A lone tyrosine sits among lysines on a helix of the target, a ComF family protein from Finegoldia. The surrounding site is rich in basic side chains and extends onto a long loop. None of the binders described here has been made or assayed, so every structure and every effect on binding is a prediction.

Target sequence: MRDFSFLFQKRCIICHEKKQYKYLLCEDCFDKLVFVDGYRDIDGTDCYFPLLHQGLTKKLIYDYKLSRKQVVRYFLADVVTDKIKQKNLQDYTLLKVPSTKSTINRRGFDHIHEIAREVAKNLDMEYLPDAIVKVKETKIQHNLSQLQRIENLQGAFELNADLSEKKILVLDDIVTTKNTLREIKKTLNENYADLKFVAVSSRSNEKY

Starting minibinder, 65 residues: NDEDYDDLLEDAEDALDYMFDESSDPDEVRDRFFREFGVNEDTSEEELQLYLQIFDDFVERRRRQ

Structure prediction before any mutation:
């Protein structure tokens, strides 16, 4: 059954007209992406990404996450796969940033899980989809300051697996304000010394 | 309301970021945003004010960039 999907991957997943060049895209669509040697520092923890979050990358993530165009997951997984290989992170145990059940129900699927599952398959990585759980729904409160919003996220995550002796790579889709990754780092760093992040894209790129 | 605010804010801001790339008219973007997030005449006043606050804060942040 899955072997038949190979025939449909020969045309660009965006334009549907031209032959694939790279990452399931034709050369014209591929050339609209902004690839970077992407880096963000999360309080002393490395976060890597292959794409700036602009132009066609914004459209692809919007189509995937909010319009549920699930074929896009293969593109997103392939670019993350190549970043993991570039940074020699294939021997890490893969985790994902969790969402609550209510969020998954609103979106209609667990979009980070679907990317992470494909990445783990591509690289034969150990993947623990439930190792980090979101245990606290952040509450809607009117007129919260920035500090109060950060405090509302405190304690939102718990570790639901034994990660002793493992090197940990956590996947997210877009790096924006870093607040979620910081809170995940606090949850994991108290127990483990070797943690890195990877994302599909970021709005900014920091120095190497 | 059992919706996780941080996840909702992330989804909303990602959507608005993309929608403003396609249209510079804030009224068009707001109408599209409400439509995509299911904000309509059946939406409670509290939920409507939440989405309005998200939209207005995003527009203000974008204006300063």
């Amino acid at each position: 059954m899955r072997d038949f999907s190979f025939l449909f991957q020969k045309r660009c997943i965006i334009c549907h007209e031209k032959k694939q060049y790279k990452y399931l895209l034709c050369e014209d669509c591929f050339d609209k992406l902004v690839f970077v040697d992407g880096y963000r520092d999360i309080d002393g923890t490395d976060c890597y990404f292959p794409l700036l979050h602009q132009g066609l990358t914004k459209k692809l993530i919007y189509d995937y996450k909010l319009s549920r165009k699930q074929v896009v997951r293969y593109f997103l997984a392939d670019v993350v796969t190549d970043k993991i290989k570039q940074k020699n992170l294939q021997d890490y145990t893969l985790l994902k940033v969790p969402s609550t059940k209510s969020t998954i129900n609103r979106r209609g699927f667990d979009h980070i899980h679907e990317i992470a599952r494909e990445v783990a398959k591509n690289l034969d990585m150990e993947y623990l989809p439930d190792a980090i759980v979101k245990v606290k729904e952040t509450k809607i409160q009117h007129n919260l300051s920035q500090l109060q919003r950060i405090e509302n996220l405190q304690g939102a995550f718990e570790l639901n697996a034994d990660l002793s002796e493992k090197k940990i790579l956590v996947l997210d889709d877009i790096v924006t304000t870093k607040n979620t990754l910081r809170e995940i780092k606090k949850t994991l760093n108290e127990n483990y010394a070797d943690l890195k992040f990877v994302a599909v894209s970021s709005r900014s790129n920091e120095k190497y | 309301n059992d919706e996780d605010y941080d996840d909702l804010l992330e989804d909303a801001e990602d959507a608005l970021d993309y929608m403003f790339d396609e249209s510079s008219d804030p009224d068009e973007v707001r109408d599209r945003f409400f439509r995509e997030f299911g904000v309509n005449e059946d939406t409670s006043e509290e939920e409507l004010q939440l989405y309005l606050q998200i939209f207005d804060d995003f527009v203000e942040r974008r204006r300063r960039q």

The binder lays its acidic first helix beside that tyrosine, Tyr62, while its N-terminal end meets the target's stretch from Lys134 to Ile140. Every swap is in the binder, and each mutant is built on and compared with the best design so far.

## Mutant 1: D4P

Binder Asp4, just ahead of the first helix, forms a salt bridge with target Lys134, hydrogen-bonds to Glu137 and Thr138, and rests against Thr100. The D4P swap is predicted to be harmful, and the mutant cannot be placed reliably on the target. Proline has no carboxylate and restricts the backbone, so it probably dismantles this polar network.

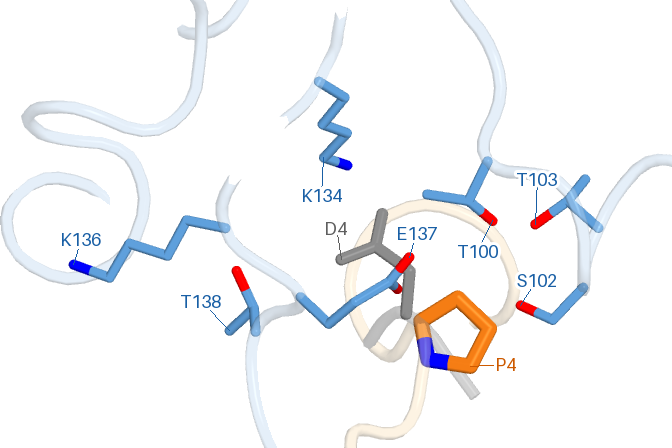
D4P near target Thr100, Lys134, Glu137 and Thr138, with the old side chain in gray, the new one in orange and target residues in blue. Dashes in these pictures mark polar contacts in a single prediction; some don't hold up in repeat predictions, and the text doesn't count them.

## Mutant 2: E3R, L8Y, D21Q

Binder Glu3 pairs with target Arg106, Leu8 grazes the same arginine, and Asp21 pairs with Lys58. With E3R, L8Y and D21Q, predicted binding is reduced. The binder docks differently, with Arg3 brushing target Thr177 and Asn179 and neither Tyr8 nor Gln21 finding a lasting partner. Losing negative charge against a basic surface is a plausible cause.

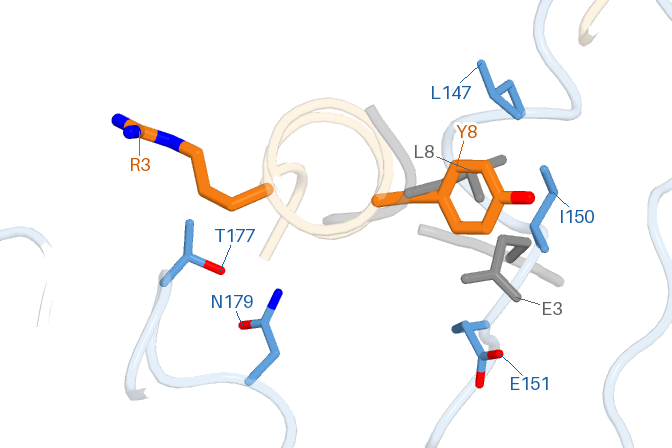
E3R and L8Y, with the old binder laid onto the new pose, near target Leu147, Thr177 and Asn179.

## Mutant 3: E3D, E13A, D57V

E3D shortens the acid paired with target Arg106, while E13A and D57V replace acids that have no stable target contact. The set is predicted to be very harmful. No dependable binding mode emerges, so contacts cannot show whether shorter reach, lost charge or altered helix stability is responsible.

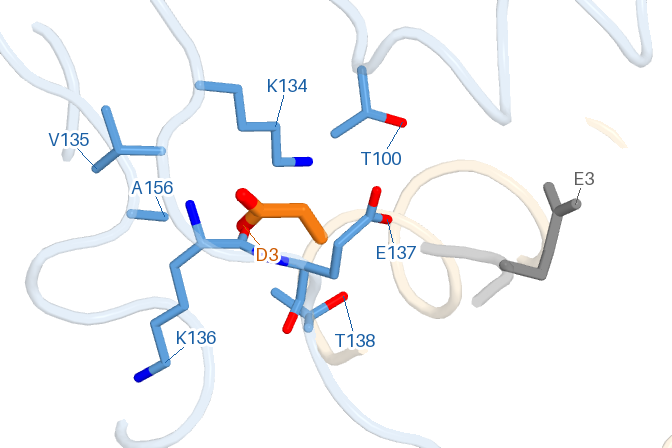
E3D, laid onto the earlier design's pose, near target Lys134, Lys136, Glu137 and Thr138.

## Mutant 4: D14L

Asp14, in the binder's first helix, forms salt bridges with target Lys65 and Arg203. D14L is predicted to be helpful and is carried forward. Leu14 nestles against target Tyr62, Leu66 and Ile174, and binder Glu10 takes over the pairing with Lys65. Despite its charged rim, this spot appears to be a hydrophobic patch that leucine covers without the cost of stripping water from a carboxylate.

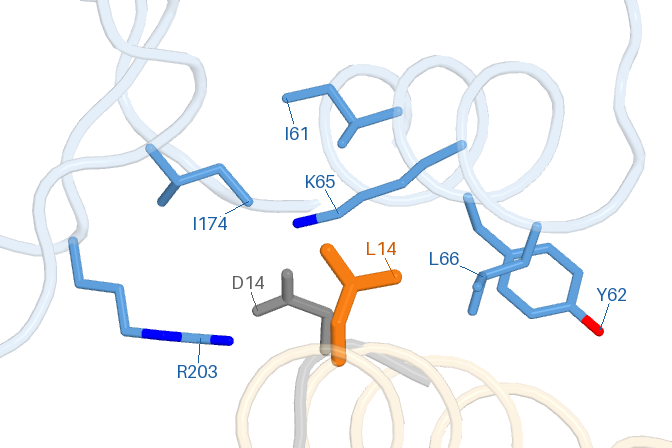
D14L among target Tyr62, Lys65, Leu66, Ile174 and Arg203.

## Mutant 5: E3D, L8F, A15V

E3D and L8F alter residues lying against target Arg106, the former through a salt bridge, and A15V enlarges an alanine touching Tyr62. Predicted binding is greatly reduced, and the binder's placement becomes uncertain. The bulkier side chains may crowd the interface, although E3D, shared with mutant 3, is also a suspect.

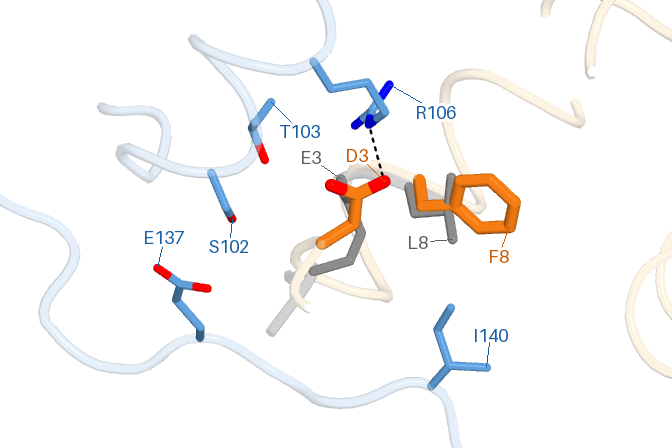
E3D and L8F near target Ser102, Arg106 and Ile140.

## Mutant 6: D4E, L8Q, M19L

D4E lengthens the acid bonded to target Lys134 and Thr138, while L8Q and M19L change side chains resting on Arg106 and Tyr62, respectively. Together they are predicted to be very harmful. The binder shifts: Glu4 has no steady partner, and Asp2 and Glu3 release target Ser102 and Arg106. Gln8 lies against Arg106 and Ile140, and Leu19 only skims Tyr62, which binder Glu36 now touches. Glutamate may be too long for the network at position 4, though that swap is not isolated.

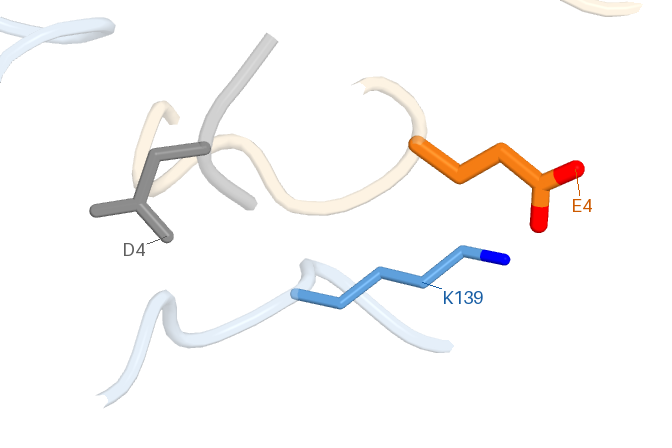
D4E, with the old binder laid onto the new pose, near target Lys139.

## Mutant 7: Y5H, D11A

Binder Tyr5 hydrogen-bonds through its backbone to target Thr138 and lies along Lys139 and Ile140. Asp11 touches target Leu66 and forms salt bridges with Lys65, Arg106 and Arg107. Y5H with D11A sharply reduces predicted binding, leaving no trustworthy model of the complex. Removing the acid from that basic cluster is a likely cause, but histidine may contribute.

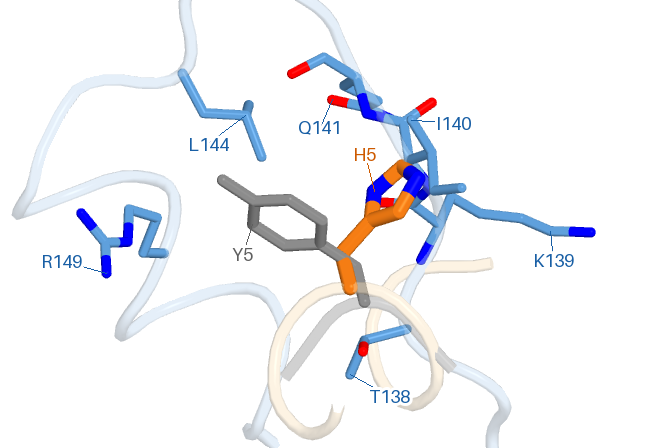
Y5H, laid onto the earlier design's pose, beside target Thr138, Lys139 and Ile140.

## Mutant 8: D7K, E10F, L14I

D7K reverses a charge that engages target Thr103 and Lys134, E10F removes a partner of Lys65, and L14I reshapes the side chain on Tyr62, Leu66 and Ile174. The predicted effect is severely harmful, and no clear docking arrangement results. Lys7 would plausibly be repelled by target Lys134, but the separate costs are unknown.

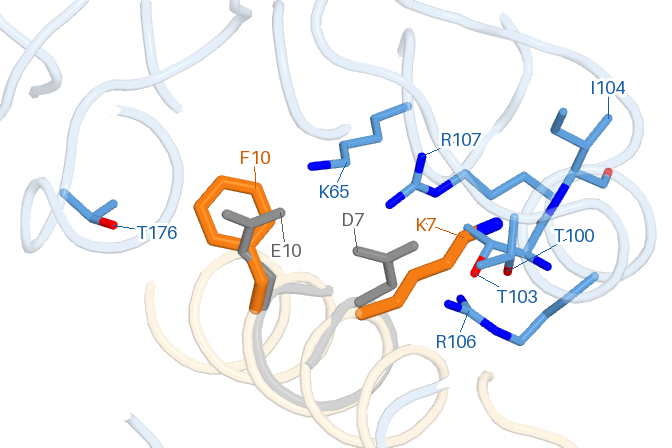
D7K and E10F, laid onto the earlier design's pose, near target Lys65, Thr103, Arg106 and Arg107.

## Mutant 9: D11S

D11S changes only the aspartate facing target Lys65, Leu66, Arg106 and Arg107. Predicted binding is greatly reduced. Ser11 retains just a hydrogen bond to Arg107, and binder Leu8 comes away from Arg106. A small neutral hydroxyl apparently cannot replace a negative charge where basic side chains converge.

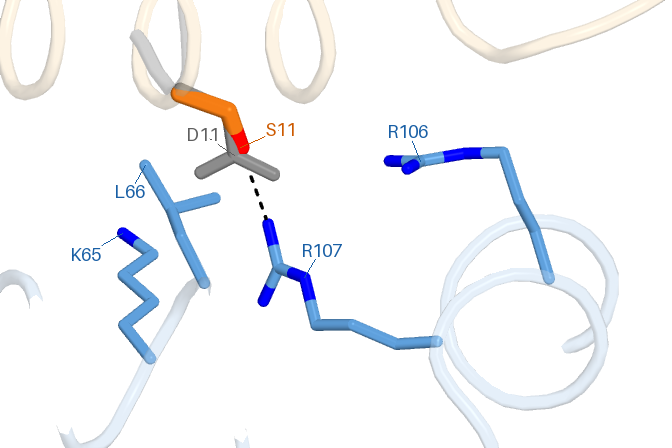
D11S facing target Lys65, Leu66, Arg106 and Arg107.

## Mutant 10: N1F, A15V, D17E

Binder Asn1 touches target Ile140, Ala15 touches Tyr62, and Asp17 bridges Lys58 and Arg203. Combining N1F, A15V and D17E is predicted to be harmful. Each new residue keeps those partners, and Val15 adds Leu66. However, binder Leu14 loses Tyr62, and Asp2 trades its hydrogen bond to target Ser102 for a position near the like-charged Glu137. Added bulk may nudge the helix out of its best fit.

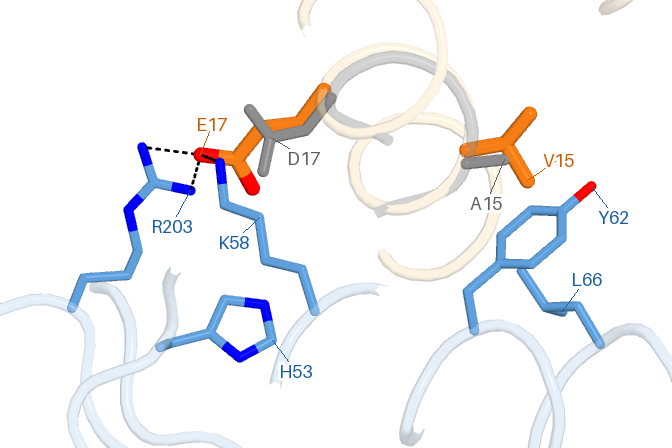
D17E and A15V near target Lys58, Tyr62, Leu66 and Arg203.

## Mutant 11: D17M

D17M puts a neutral, flexible side chain in place of the acid paired with target Lys58 and Arg203. This swap alone is predicted to be very harmful, and the binder finds no well-defined position. The salt bridges seem important for holding this end of the helix, and methionine cannot form them.

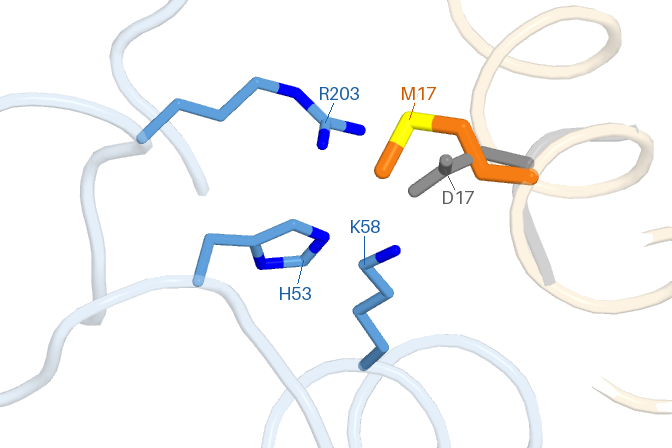
D17M, laid onto the earlier design's pose, near target His53, Lys58 and Arg203.

## Mutant 12: Y5Q, D6E, D7E

At the start of the first helix, binder Tyr5 lies along target residues 138 to 140, Asp6 contacts Thr138 and Leu153, and Asp7 engages Thr103 and Lys134. Y5Q, D6E and D7E improve predicted binding, and all join D14L in the best design so far.

Gln5 keeps the backbone pairing with target Thr138 and adds a hydrogen bond to the Ile140 backbone. Glu6 forms a salt bridge with Arg149, and Glu7 reaches Ser99 while retaining Thr103 and Lys134. Binder Glu10 loses its bridge to Lys65. The longer acids probably reach partners that aspartate cannot, although no single swap can be credited.

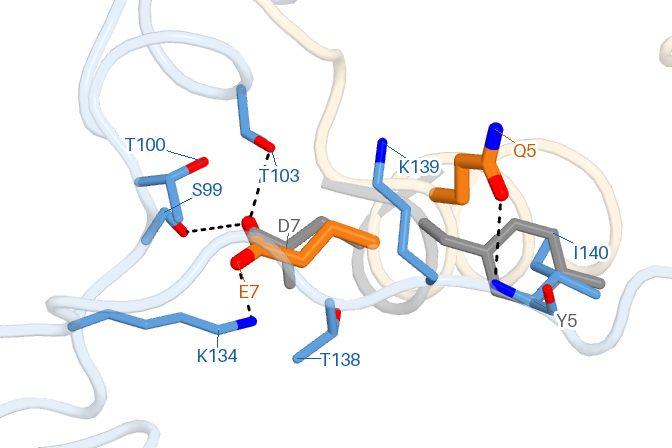
D7E and Y5Q near target Ser99, Thr103, Lys134, Thr138 and Ile140.

## Mutant 13: Y18L, D21W, R64K

Binder Tyr18 spreads over target Lys58, Lys59 and Tyr62, Asp21 pairs with Lys58, and Arg64 makes no lasting contact. With Y18L, D21W and R64K, predicted binding is much reduced. Leu18 no longer covers Lys58, Trp21 merely brushes Gly55, and Lys64 stays unengaged. Binder Asp17 also loses its bridge to Arg203. A loosened hold around target Lys58 is the likeliest explanation.

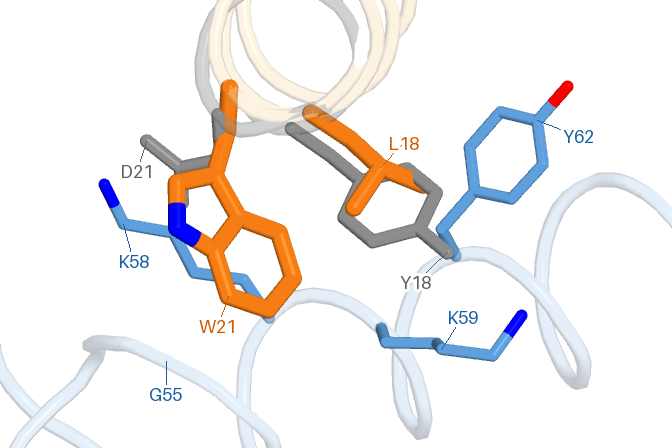
Y18L and D21W near target Gly55, Lys58, Lys59 and Tyr62.

## Mutant 14: E7T, D17E, E36D

E7T replaces the acid bonded to target Ser99, Thr103 and Lys134, and D17E lengthens the one between Lys58 and Arg203. E36D shortens a second-helix residue that hydrogen-bonds to Tyr62. This mutant is predicted to be very harmful to binding. Thr7 touches Thr103 and hydrogen-bonds to Lys134 but gives up Ser99 and the salt bridge. Glu17 and Asp36 keep their partners, while binder Phe37 replaces Leu14 against target Leu66. Both the lost charge and the altered packing may matter.

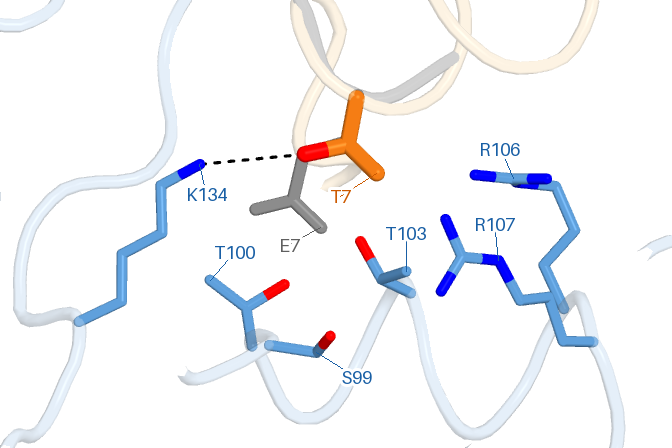
E7T near target Ser99, Thr103 and Lys134.

## Mutant 15: L14R, D17E, D57E

L14R puts a positive charge at the position covering target Tyr62, Leu66 and Ile174. It comes with D17E, at the bridge to Lys58 and Arg203, and D57E, at a third-helix residue now touching Leu147. Predicted binding is severely reduced, with no credible placement for the binder. Arginine probably suits neither the hydrophobic patch nor its basic rim, though D17E has also appeared in other weaker-predicted mutants.

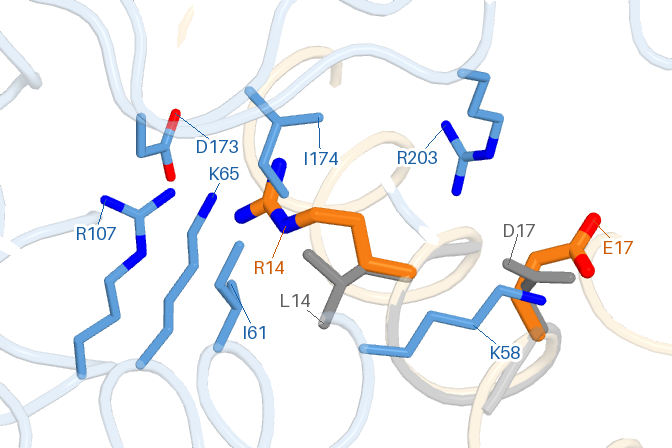
L14R and D17E, laid onto the earlier design's pose, near target Lys58, Lys65, Ile174 and Arg203.

## Mutant 16: D4H

D4H replaces the aspartate that pairs with target Lys134, touches Thr100 and hydrogen-bonds to Ser102, Glu137 and Thr138. The swap is predicted to be very harmful. His4 simply leans on Ser102, and nearby binder residues lose partners too: Glu3 leaves Arg106, Gln5 leaves Lys139, and Glu7 loses its hydrogen bond to Ser99. New contacts from Glu3 to target Glu137 and from Gln53 to His142 do not compensate. The compact acid seems to organize this whole end of the binder.

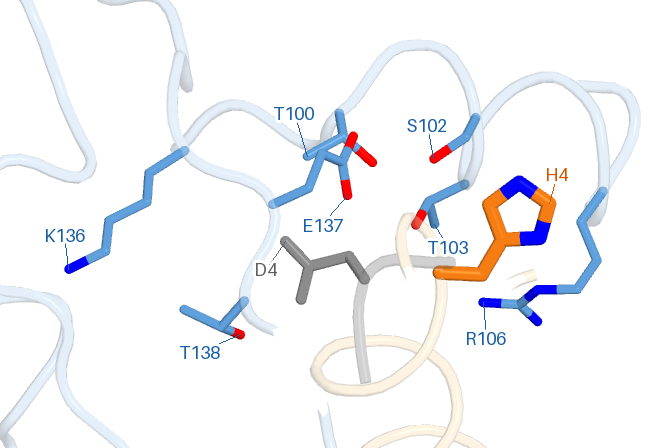
D4H near target Thr100, Ser102, Glu137 and Thr138.

## Mutant 17: E3I, E36Q

Binder Glu3 forms a salt bridge with target Arg106, and Glu36 hydrogen-bonds to Tyr62. E3I and E36Q together are predicted to be helpful, and both are kept. Ile3 only grazes Ser102, Thr138 and Ile140. Gln36 retains the hydrogen bond, packs against Tyr62 and bonds to the backbone of Leu66, plausibly because an amide can donate a hydrogen bond where a carboxylate cannot. Binder Gln5 gains hydrogen bonds to target Thr138 and Gln141. Asp4 loses backbone bonds to Ser102 and Glu137, and Asp2 takes its place near the charge of Glu137. Either swap could account for the gain.

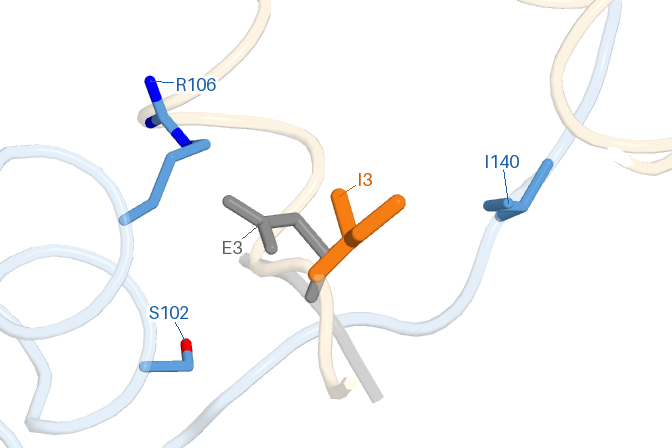
E3I near target Ser102, Arg106 and Ile140.

## Mutant 18: Q49N

Q49N shortens a third-helix side chain in glancing contact with target His142. Predicted binding is essentially unchanged, and the swap is not kept. Asn49 has no steady partner, and contacts around binder residues 2 to 5 rearrange with both gains and losses. The touch on His142 probably contributes little.

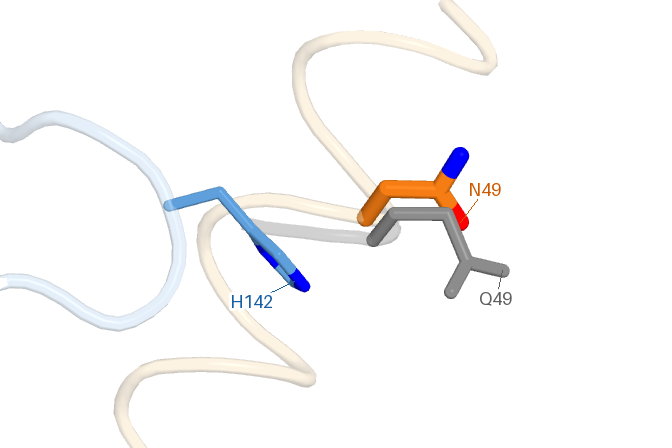
Q49N beside target His142.

## The final design

The best design overall is mutant 17, which carries E3I, Y5Q, D6E, D7E, D14L and E36Q. Its predicted binding is greatly improved over the start, and its interface is modelled with confidence.

Final sequence: NDIDQEELLEDAELALDYMFDESSDPDEVRDRFFRQFGVNEDTSEEELQLYLQIFDDFVERRRRQ

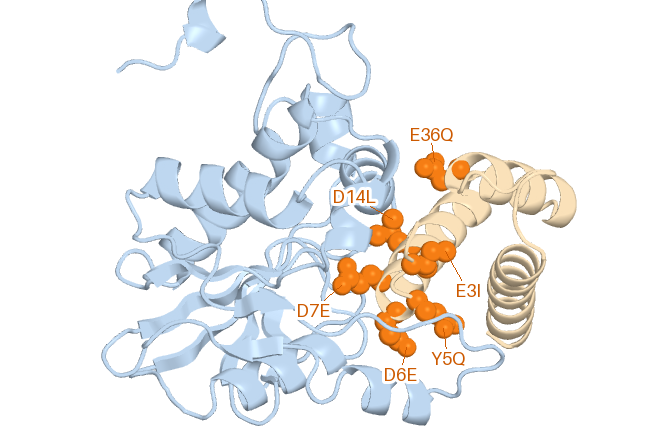
The whole final complex, with the target in pale blue, the binder in pale orange and side chains that differ from the start as orange spheres.

## What the target wants from a binder

The predictions favor well-placed acids around a small hydrophobic center. Single swaps give the clearest support to binder Asp4 at target Lys134 and Thr138, Asp11 at Lys65, Arg106 and Arg107, Asp17 at Lys58 and Arg203, and Leu14 on Tyr62, Leu66 and Ile174.

Combined swaps give less direct support to binder glutamates at positions 6 and 7, reaching target Arg149, Ser99 and Lys134, and to glutamines at 5 and 36, bonding to the target's backbone. They also favor keeping binder Ala15 small beside Tyr62, and Tyr18 and Asp21 around Lys58.

The predictions argue against neutralizing positions 4, 11 or 17 and, less certainly, against positive charge at 7 or 14. Length seems to matter as well as charge, since every mutant with glutamate at 4 or 17 has reduced predicted binding, though always alongside other swaps. Nor is an acid favored everywhere: where the helix crosses the patch beside Tyr62, leucine is predicted to serve better than aspartate and its salt bridges.